Fitting a nanobody to a conserved protein from Lactobacillus crispatus

A protein surface that mixes charged and nonpolar side chains poses a chemical problem. Covering nonpolar groups is generally favorable, but covering a charge strips away water whose hydrogen bonds must be replaced. The largely helical site considered here, on a conserved protein from Lactobacillus crispatus, was such a surface.

Target sequence: MYKIVFYQDKNGRREVEEYLKRISSSKQLNDKRVAGKLCYQLELLELLGPQIEYPQARFLRGLKYPIWELRPLPERVFFIAWQKDNFVLLSHYTKDQNKTDIKQLNHAIRLADDWFERFGK

Starting nanobody sequence: QVQLVESGGGLVQPGGSLRLSCAASGFTFSDYAMYWVRQPPGKGLEWVSGIFASGSIKIYADSVEGRFTIIRDNDKKMVYLQMTSLKTEDTAVYYCAKGGGFVSELSGDYEGQGTQVTVSS

Predicted complex (target, then binder):
């Protein structure tokens, strides 16, 4: 059984946890659909860990860290492995066909840097 | 044959407390997230709270956060909802739900009969 951890910044803000709470409580149909997908994918991540498969999650190659993305489409949630059997959920974004993913990836990398500086690899 | 049996509902005054129980059988309880949803009179289902399989992640709807606590006991295959500071708007039939199909729990396909909570002066 793997453990899911929410990234928390120095001010105590937990971007992904706050997002999950908001969409789980929303009456908007699109939010309900994303909430269902995200919760299902987190259940799979907790059960399967790194054996979680596309299209539920995808490994991102060529980055400073081994970053994965969960795919509660159209949303993305970036996460990393941390120590034995932990995964840290870093950030989320809505993928627009015309928006650059590089800005969102760099944000996730900065959050991973911060996490590892504070808590170790 | 998944079975979920809710209990512990009743009539309580505003500001009161109540603890709901859900007894689970027919599946490997410790492998699945568990959820509470509710149906207020004349309204659709709404999500209340969730607890993931490890028990370390608990999430709540904004309307109940700070007042309700979700708890699981994997040895007894039980999930609980400790409710405090109850309000008239908490009046509903409460259902527990097994993870692994979170979107379908909001569609009204529940294994249990639910337990009625009535908050009234």
């Amino acid at each position: 059984m793997y453990k899911i951890v929410f990234y928390q910044d120095k001010n105590g803000r937990r971007e992904v946890e706050e997002y999950l709470k908001r969409i789980s409580s929303s009456k908007q149909l699109n939010d309900k659909r994303v909430a269902g997908k995200l919760c299902y994918q987190l259940e799979l991540l907790e059960l399967l860990g790194p054996q979680i498969e596309y299209p539920q999650a995808r490994f991102l190659r060529g980055l400073k860290y081994p970053i994965w993305e969960l795919r509660p489409l159209p949303e993305r949630v970036f996460f990393i492995a941390w120590q034995k059997d932990n995964f840290v959920l870093l950030s989320h974004y809505t993928k627009d066909q015309n928006k650059t993913d590089i800005k969102q990836l760099n944000h996730a990398i900065r959050l991973a840097d911060d996490w590892f500086e504070r808590f170790g690899k | 044959q998944v079975q979920l049996v809710e209990s512990g509902g009743g009539l309580v005054q505003p500001g009161g407390s109540l603890r709901l129980s859900c007894a689970a059988s027919g599946f490997t309880f410790s492998d699945y997230a568990m959820y509470w949803v509710r149906q207020p009179p004349g309204k659709g289902l709404e999500w209340v709270s969730g607890i993931f399989a490890s028990g370390s992640i608990k999430i709540y709807a904004d309307s109940v956060e700070g007042r309700f606590t979700i708890i699981r006991d994997n040895d007894k295959k039980m999930v609980y909802l400790q409710m405090t500071s109850l309000k008239t708007e908490d009046t509903a039939v409460y259902y527990c739900a097994k993870g692994g199909g979170f979107v379908s729990e909001l569609s009204g396909d529940y294994e249990g009969q639910g337990t009625q909570v009535t908050v009234s002066s």

Every structure and outcome below reflects a computational prediction of the interface, and none was measured in a laboratory. Each mutant was made from and compared with the template, meaning the best design up to that point. Numbering runs sequentially along each chain rather than by an antibody scheme, and residues belong to the nanobody unless marked as the target's.

The first mutant changed F to M at position 52 and F to Y at position 102. F52 had rested against target L42 and E46, and F102 against target A35 and G36. The pair was predicted to impair binding and was discarded. No reliable bound arrangement emerged, so neither mutation could be singled out.

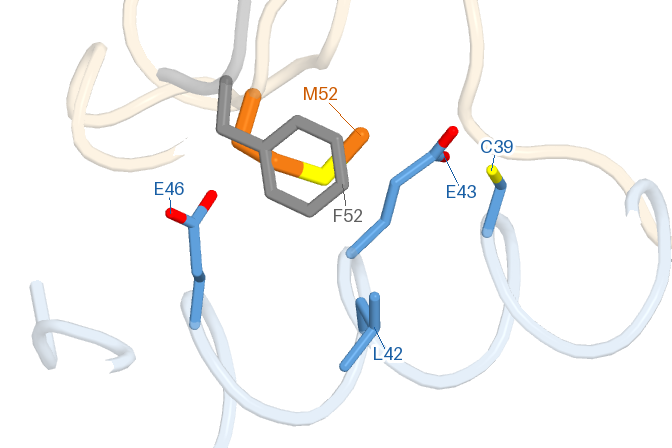
F to M at position 52, with the old side chain gray, the new one orange, and target C39, L42, E43 and E46 blue. Here and below, any dashes link polar atoms that lie close in one sampled model; the discussion ignores those that don't recur across predictions.

The next mutation was D to N at position 31, where the aspartate only grazed target M1 and L47. Predicted affinity rose, and this mutant became the template. N31 remained just as peripheral, while F102 gained contact with target K37. Removing a negative charge near an acidic patch may have helped, although the local contacts offered no explanation.

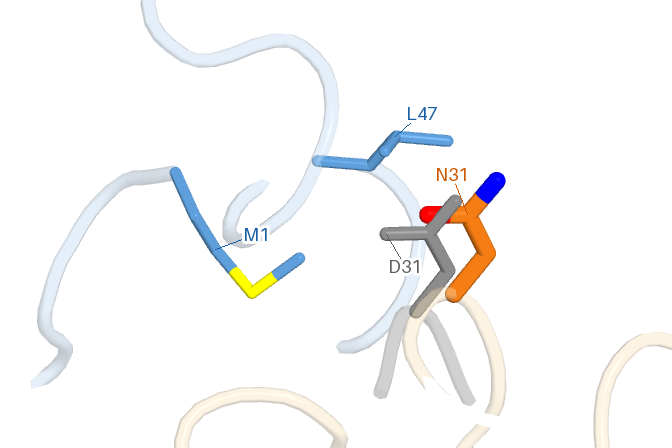
D to N at position 31, beside target M1 and L47.

F to W at position 52 was then paired with A to N at position 53. In this template F52 touched target C39, L42, E43 and E46, while A53 touched target M1 and hydrogen-bonded through its backbone to target E46. The mutant ranked higher, and both mutations were kept. W52 reached target L20 and bonded to the backbone of target C39, and N53 added a hydrogen bond to the backbone of target E43. Elsewhere, A33 bonded to target E43 as Y35 let go of it, and S56 bonded to the backbone of target I4. Satisfying the target's main-chain polar groups probably contributed.

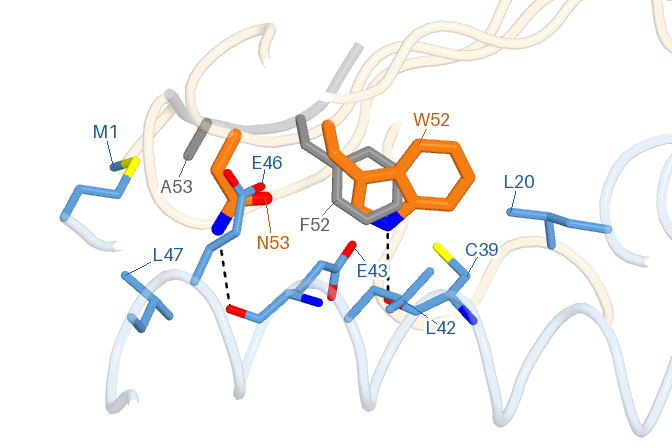
F to W at position 52 and A to N at position 53, among target M1, L20, C39, L42, E43, E46 and L47.

Three mutations followed together: A to S at position 33, W to L at position 52, and E to I at position 105. A33 had contacted target E43, W52 had lain against target L20, C39, L42 and E43, and E105 had lacked a steady partner. The combination was predicted to be advantageous and was carried forward. S33 added a side-chain hydrogen bond to target E43, L52 met target I4, L42, E43 and E46, and I105 touched target A35. Either polar or nonpolar gains could have been responsible.

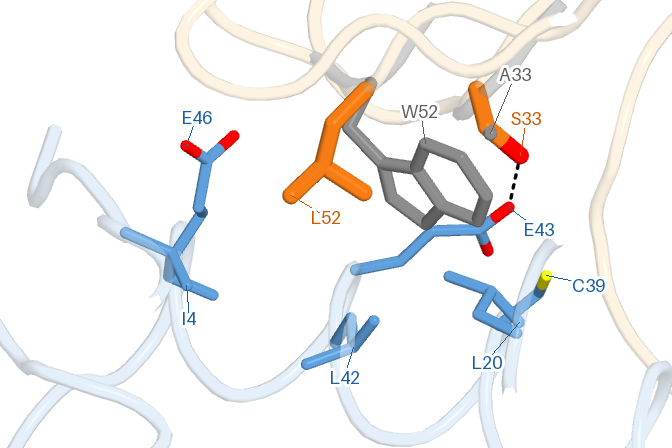
W to L at position 52 and A to S at position 33, with target I4, L20, C39, L42, E43 and E46.

Another mutant restored three starting residues: N to D at position 31, L to F at position 52, and N to A at position 53. N31 had touched target L47, L52 the patch around target L42, and N53 target M1, E43 and E46. It ranked far lower, leaving the template unchanged. The nanobody could not be placed with confidence, perhaps partly because the N53 side-chain hydrogen bond was no longer possible.

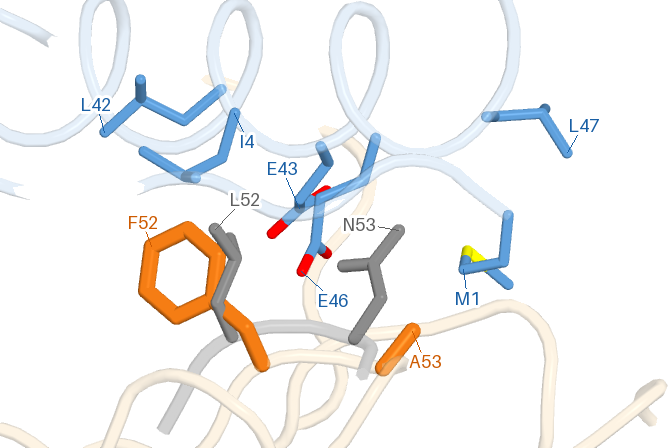
L to F at position 52 and N to A at position 53, with target M1, I4, L42, E43, E46 and L47.

S to E at position 56 came with I to A at position 57. S56 had touched target K3 and bonded to target E46 and the target I4 backbone, while I57 had covered target I4 and F6. Predicted affinity fell sharply, and the pair was dropped. E56 kept only its contact with target K3, and A57 no longer reached target F6. Lost hydrogen bonds and reduced nonpolar cover were both plausible causes.

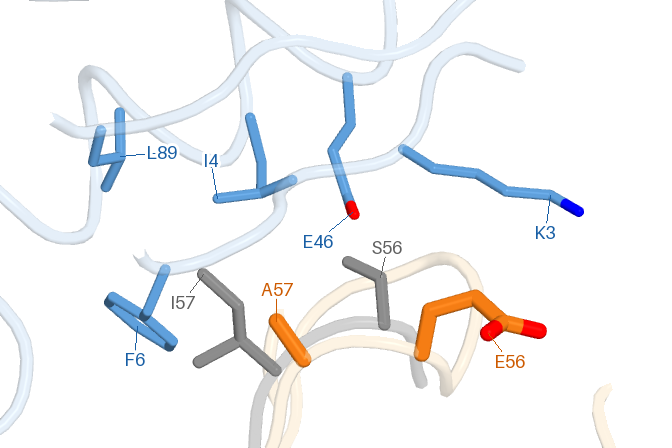
S to E at position 56 and I to A at position 57, with target K3, I4, F6, E46 and L89.

N to A at position 53 was next combined with S to D at position 54. N53 had bonded to target E43 and E46, while S54 had touched target M1 and held target E46 through both backbone and hydroxyl. These mutations were predicted to be severely damaging and were not kept. No dependable complex was obtained to show why.

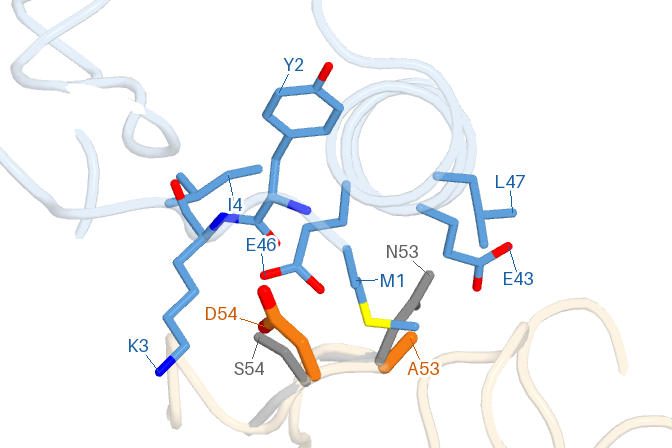
N to A at position 53 and S to D at position 54, overlaid on the template's pose near target M1, Y2, K3, I4, E43, E46 and L47.

S to D at position 54 was also tested alone, replacing the hydroxyl that bonded to target E46. This mutant ranked far below the template and was rejected. Again the binding geometry was uncertain. Aspartate was thus sufficient for a large predicted loss, probably because it set one carboxylate against another.

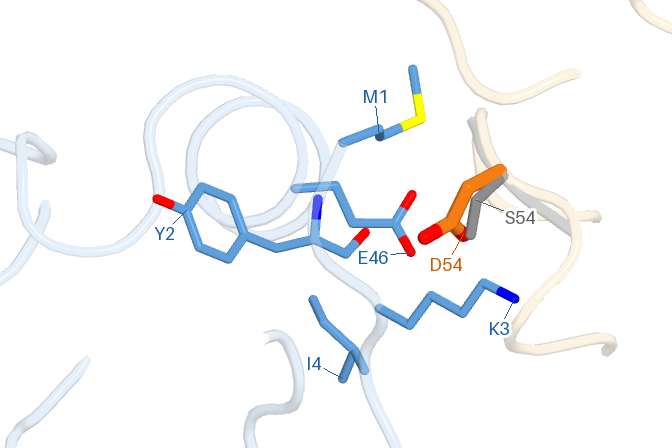
S to D at position 54, overlaid on the template's pose near target M1, Y2, K3, I4 and E46.

The following mutant carried S to T at position 54, a partner of target E46, and I to L at position 59, which had touched target F6 and L20. It was predicted to impair binding greatly and was set aside. Yet T54 preserved the hydrogen bonds, and L59 kept its neighbors while adding target E17. I105 lost target A35, but the contacts did not readily explain so large a decline.

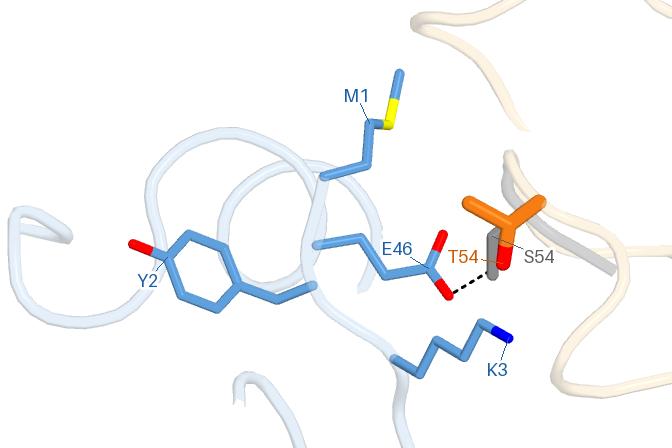
S to T at position 54, beside target M1, Y2, K3 and E46.

S to G at position 33 altered a residue that bonded to target E43 through both backbone and side chain. The mutant ranked higher and became the template. G33 kept the backbone bond, and Y35 regained its hydrogen bond to target E43, although L52 and I105 lost some packing. Removing the side chain may have let that glutamate settle against the tyrosine.

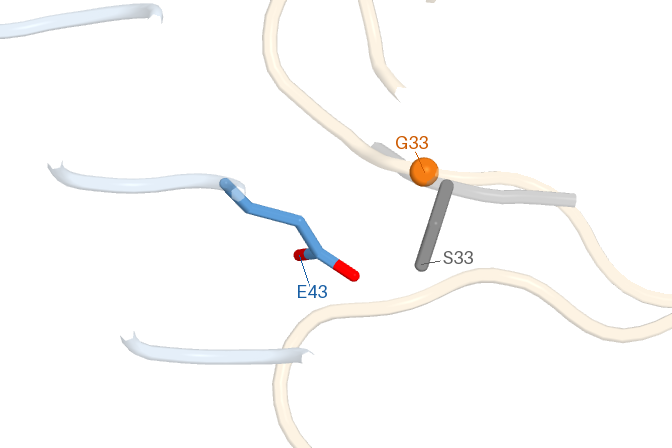
S to G at position 33, beside target E43.

On this template, N to A at position 53 was made alone. The asparagine had touched target M1 and bonded to target E43 and E46. Predicted affinity fell, so N53 stayed. Alanine retained the target M1 contact and its own backbone bond to target E46, but lost the bond to the target E43 backbone, suggesting that the side-chain amide mattered.

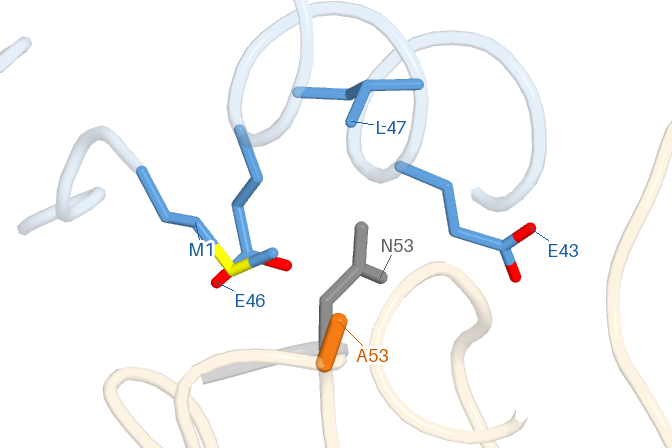
N to A at position 53, with target M1, E43, E46 and L47.

S to H at position 54 replaced the serine lying against target M1 and E46. The mutation was predicted to be strongly damaging and was discarded. H54 still touched target M1 but made no hydrogen bond to target E46. Its ring was probably too bulky for the original geometry.

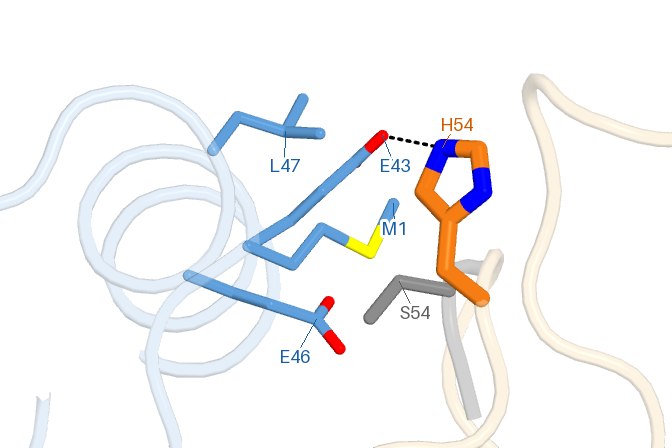
S to H at position 54, with the template overlaid on the mutant's pose near target M1, E43, E46 and L47.

S to R at position 54 changed the same partner of target E46. This mutant ranked lower, and serine was retained. R54 kept the backbone bond to target E46 and gained one to the target Y2 backbone, but formed no salt bridge. Its flexibility may have made it less disruptive than histidine, without replacing the hydroxyl's role.

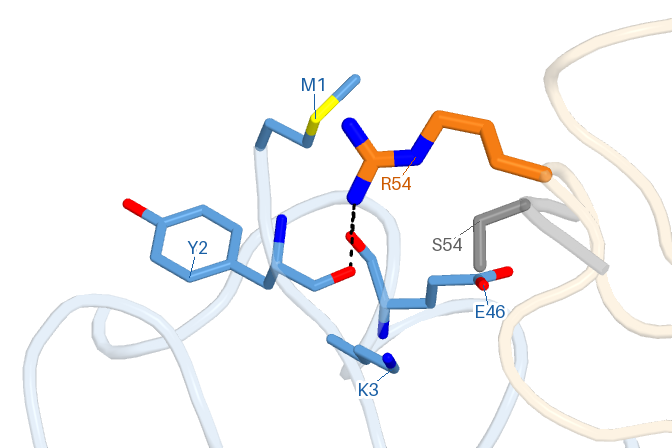
S to R at position 54, with target M1, Y2, K3 and E46.

N to K at position 31 accompanied L to F at position 52. N31 had rested on target L47, and L52 on target L42 and E46. Predicted affinity fell steeply, and neither mutation was kept. K31 only brushed target L47, while F52 lay against target C39 and L42. The bonds from G33 to target E43 and from S56 to target I4 disappeared, suggesting a shifted fit that either mutation could have caused.

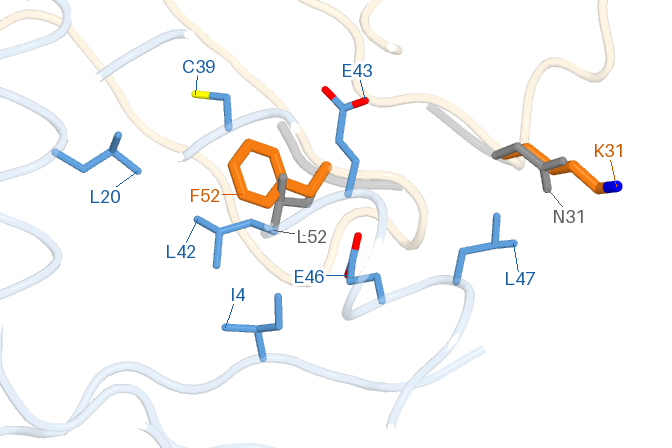
N to K at position 31 and L to F at position 52, with target I4, L20, C39, L42, E43, E46 and L47.

A further mutant combined Y to A at position 35, S to T at position 54, and I to Q at position 59. Y35 had engaged target C39 and E43, S54 target M1 and E46, and I59 target F6 and L20. It ranked far lower, and the template stood. No trustworthy placement was found, so the loss of the tyrosine's hydrogen bond and of nonpolar packing remained only possible explanations.

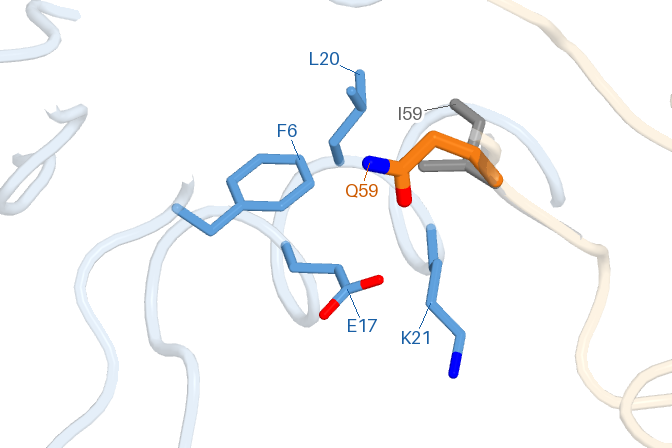
I to Q at position 59, overlaid on the template's pose near target F6, E17, L20 and K21.

The best design overall carried N31, G33, L52, N53 and I105. It ranked far higher than the starting nanobody, and its interface was predicted with confidence.

Final sequence: QVQLVESGGGLVQPGGSLRLSCAASGFTFSNYGMYWVRQPPGKGLEWVSGILNSGSIKIYADSVEGRFTIIRDNDKKMVYLQMTSLKTEDTAVYYCAKGGGFVSILSGDYEGQGTQVTVSS

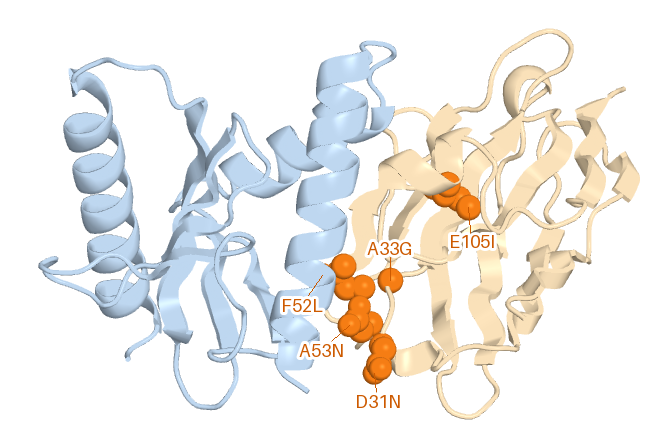
The whole final complex, with the target pale blue, the nanobody pale orange, and side chains that differ from the start as orange spheres.

The predictions favored neutral hydrogen-bond donors around target E43 and E46. Target E43 was held by Y35, the N53 amide and the backbones of G33 and G100, while target E46 was held by the S54 and S56 hydroxyls and nearby backbone. Single mutations supported asparagine over aspartate at position 31, glycine over serine at 33, asparagine over alanine at 53, and serine at 54.

Around this polar center, the favored design placed aliphatic side chains at positions 52, 57 and 59 against target L42, I4, F6 and L20, and F102 against target A35 and G36. D62 and E65 formed salt bridges with target K21, although neither was varied. The predictions argued most clearly against acidic or bulky residues at position 54. Less directly, through combined mutations, they also argued against removing the hydroxyls at positions 35 and 56 or reducing the nonpolar cover at 57 and 59.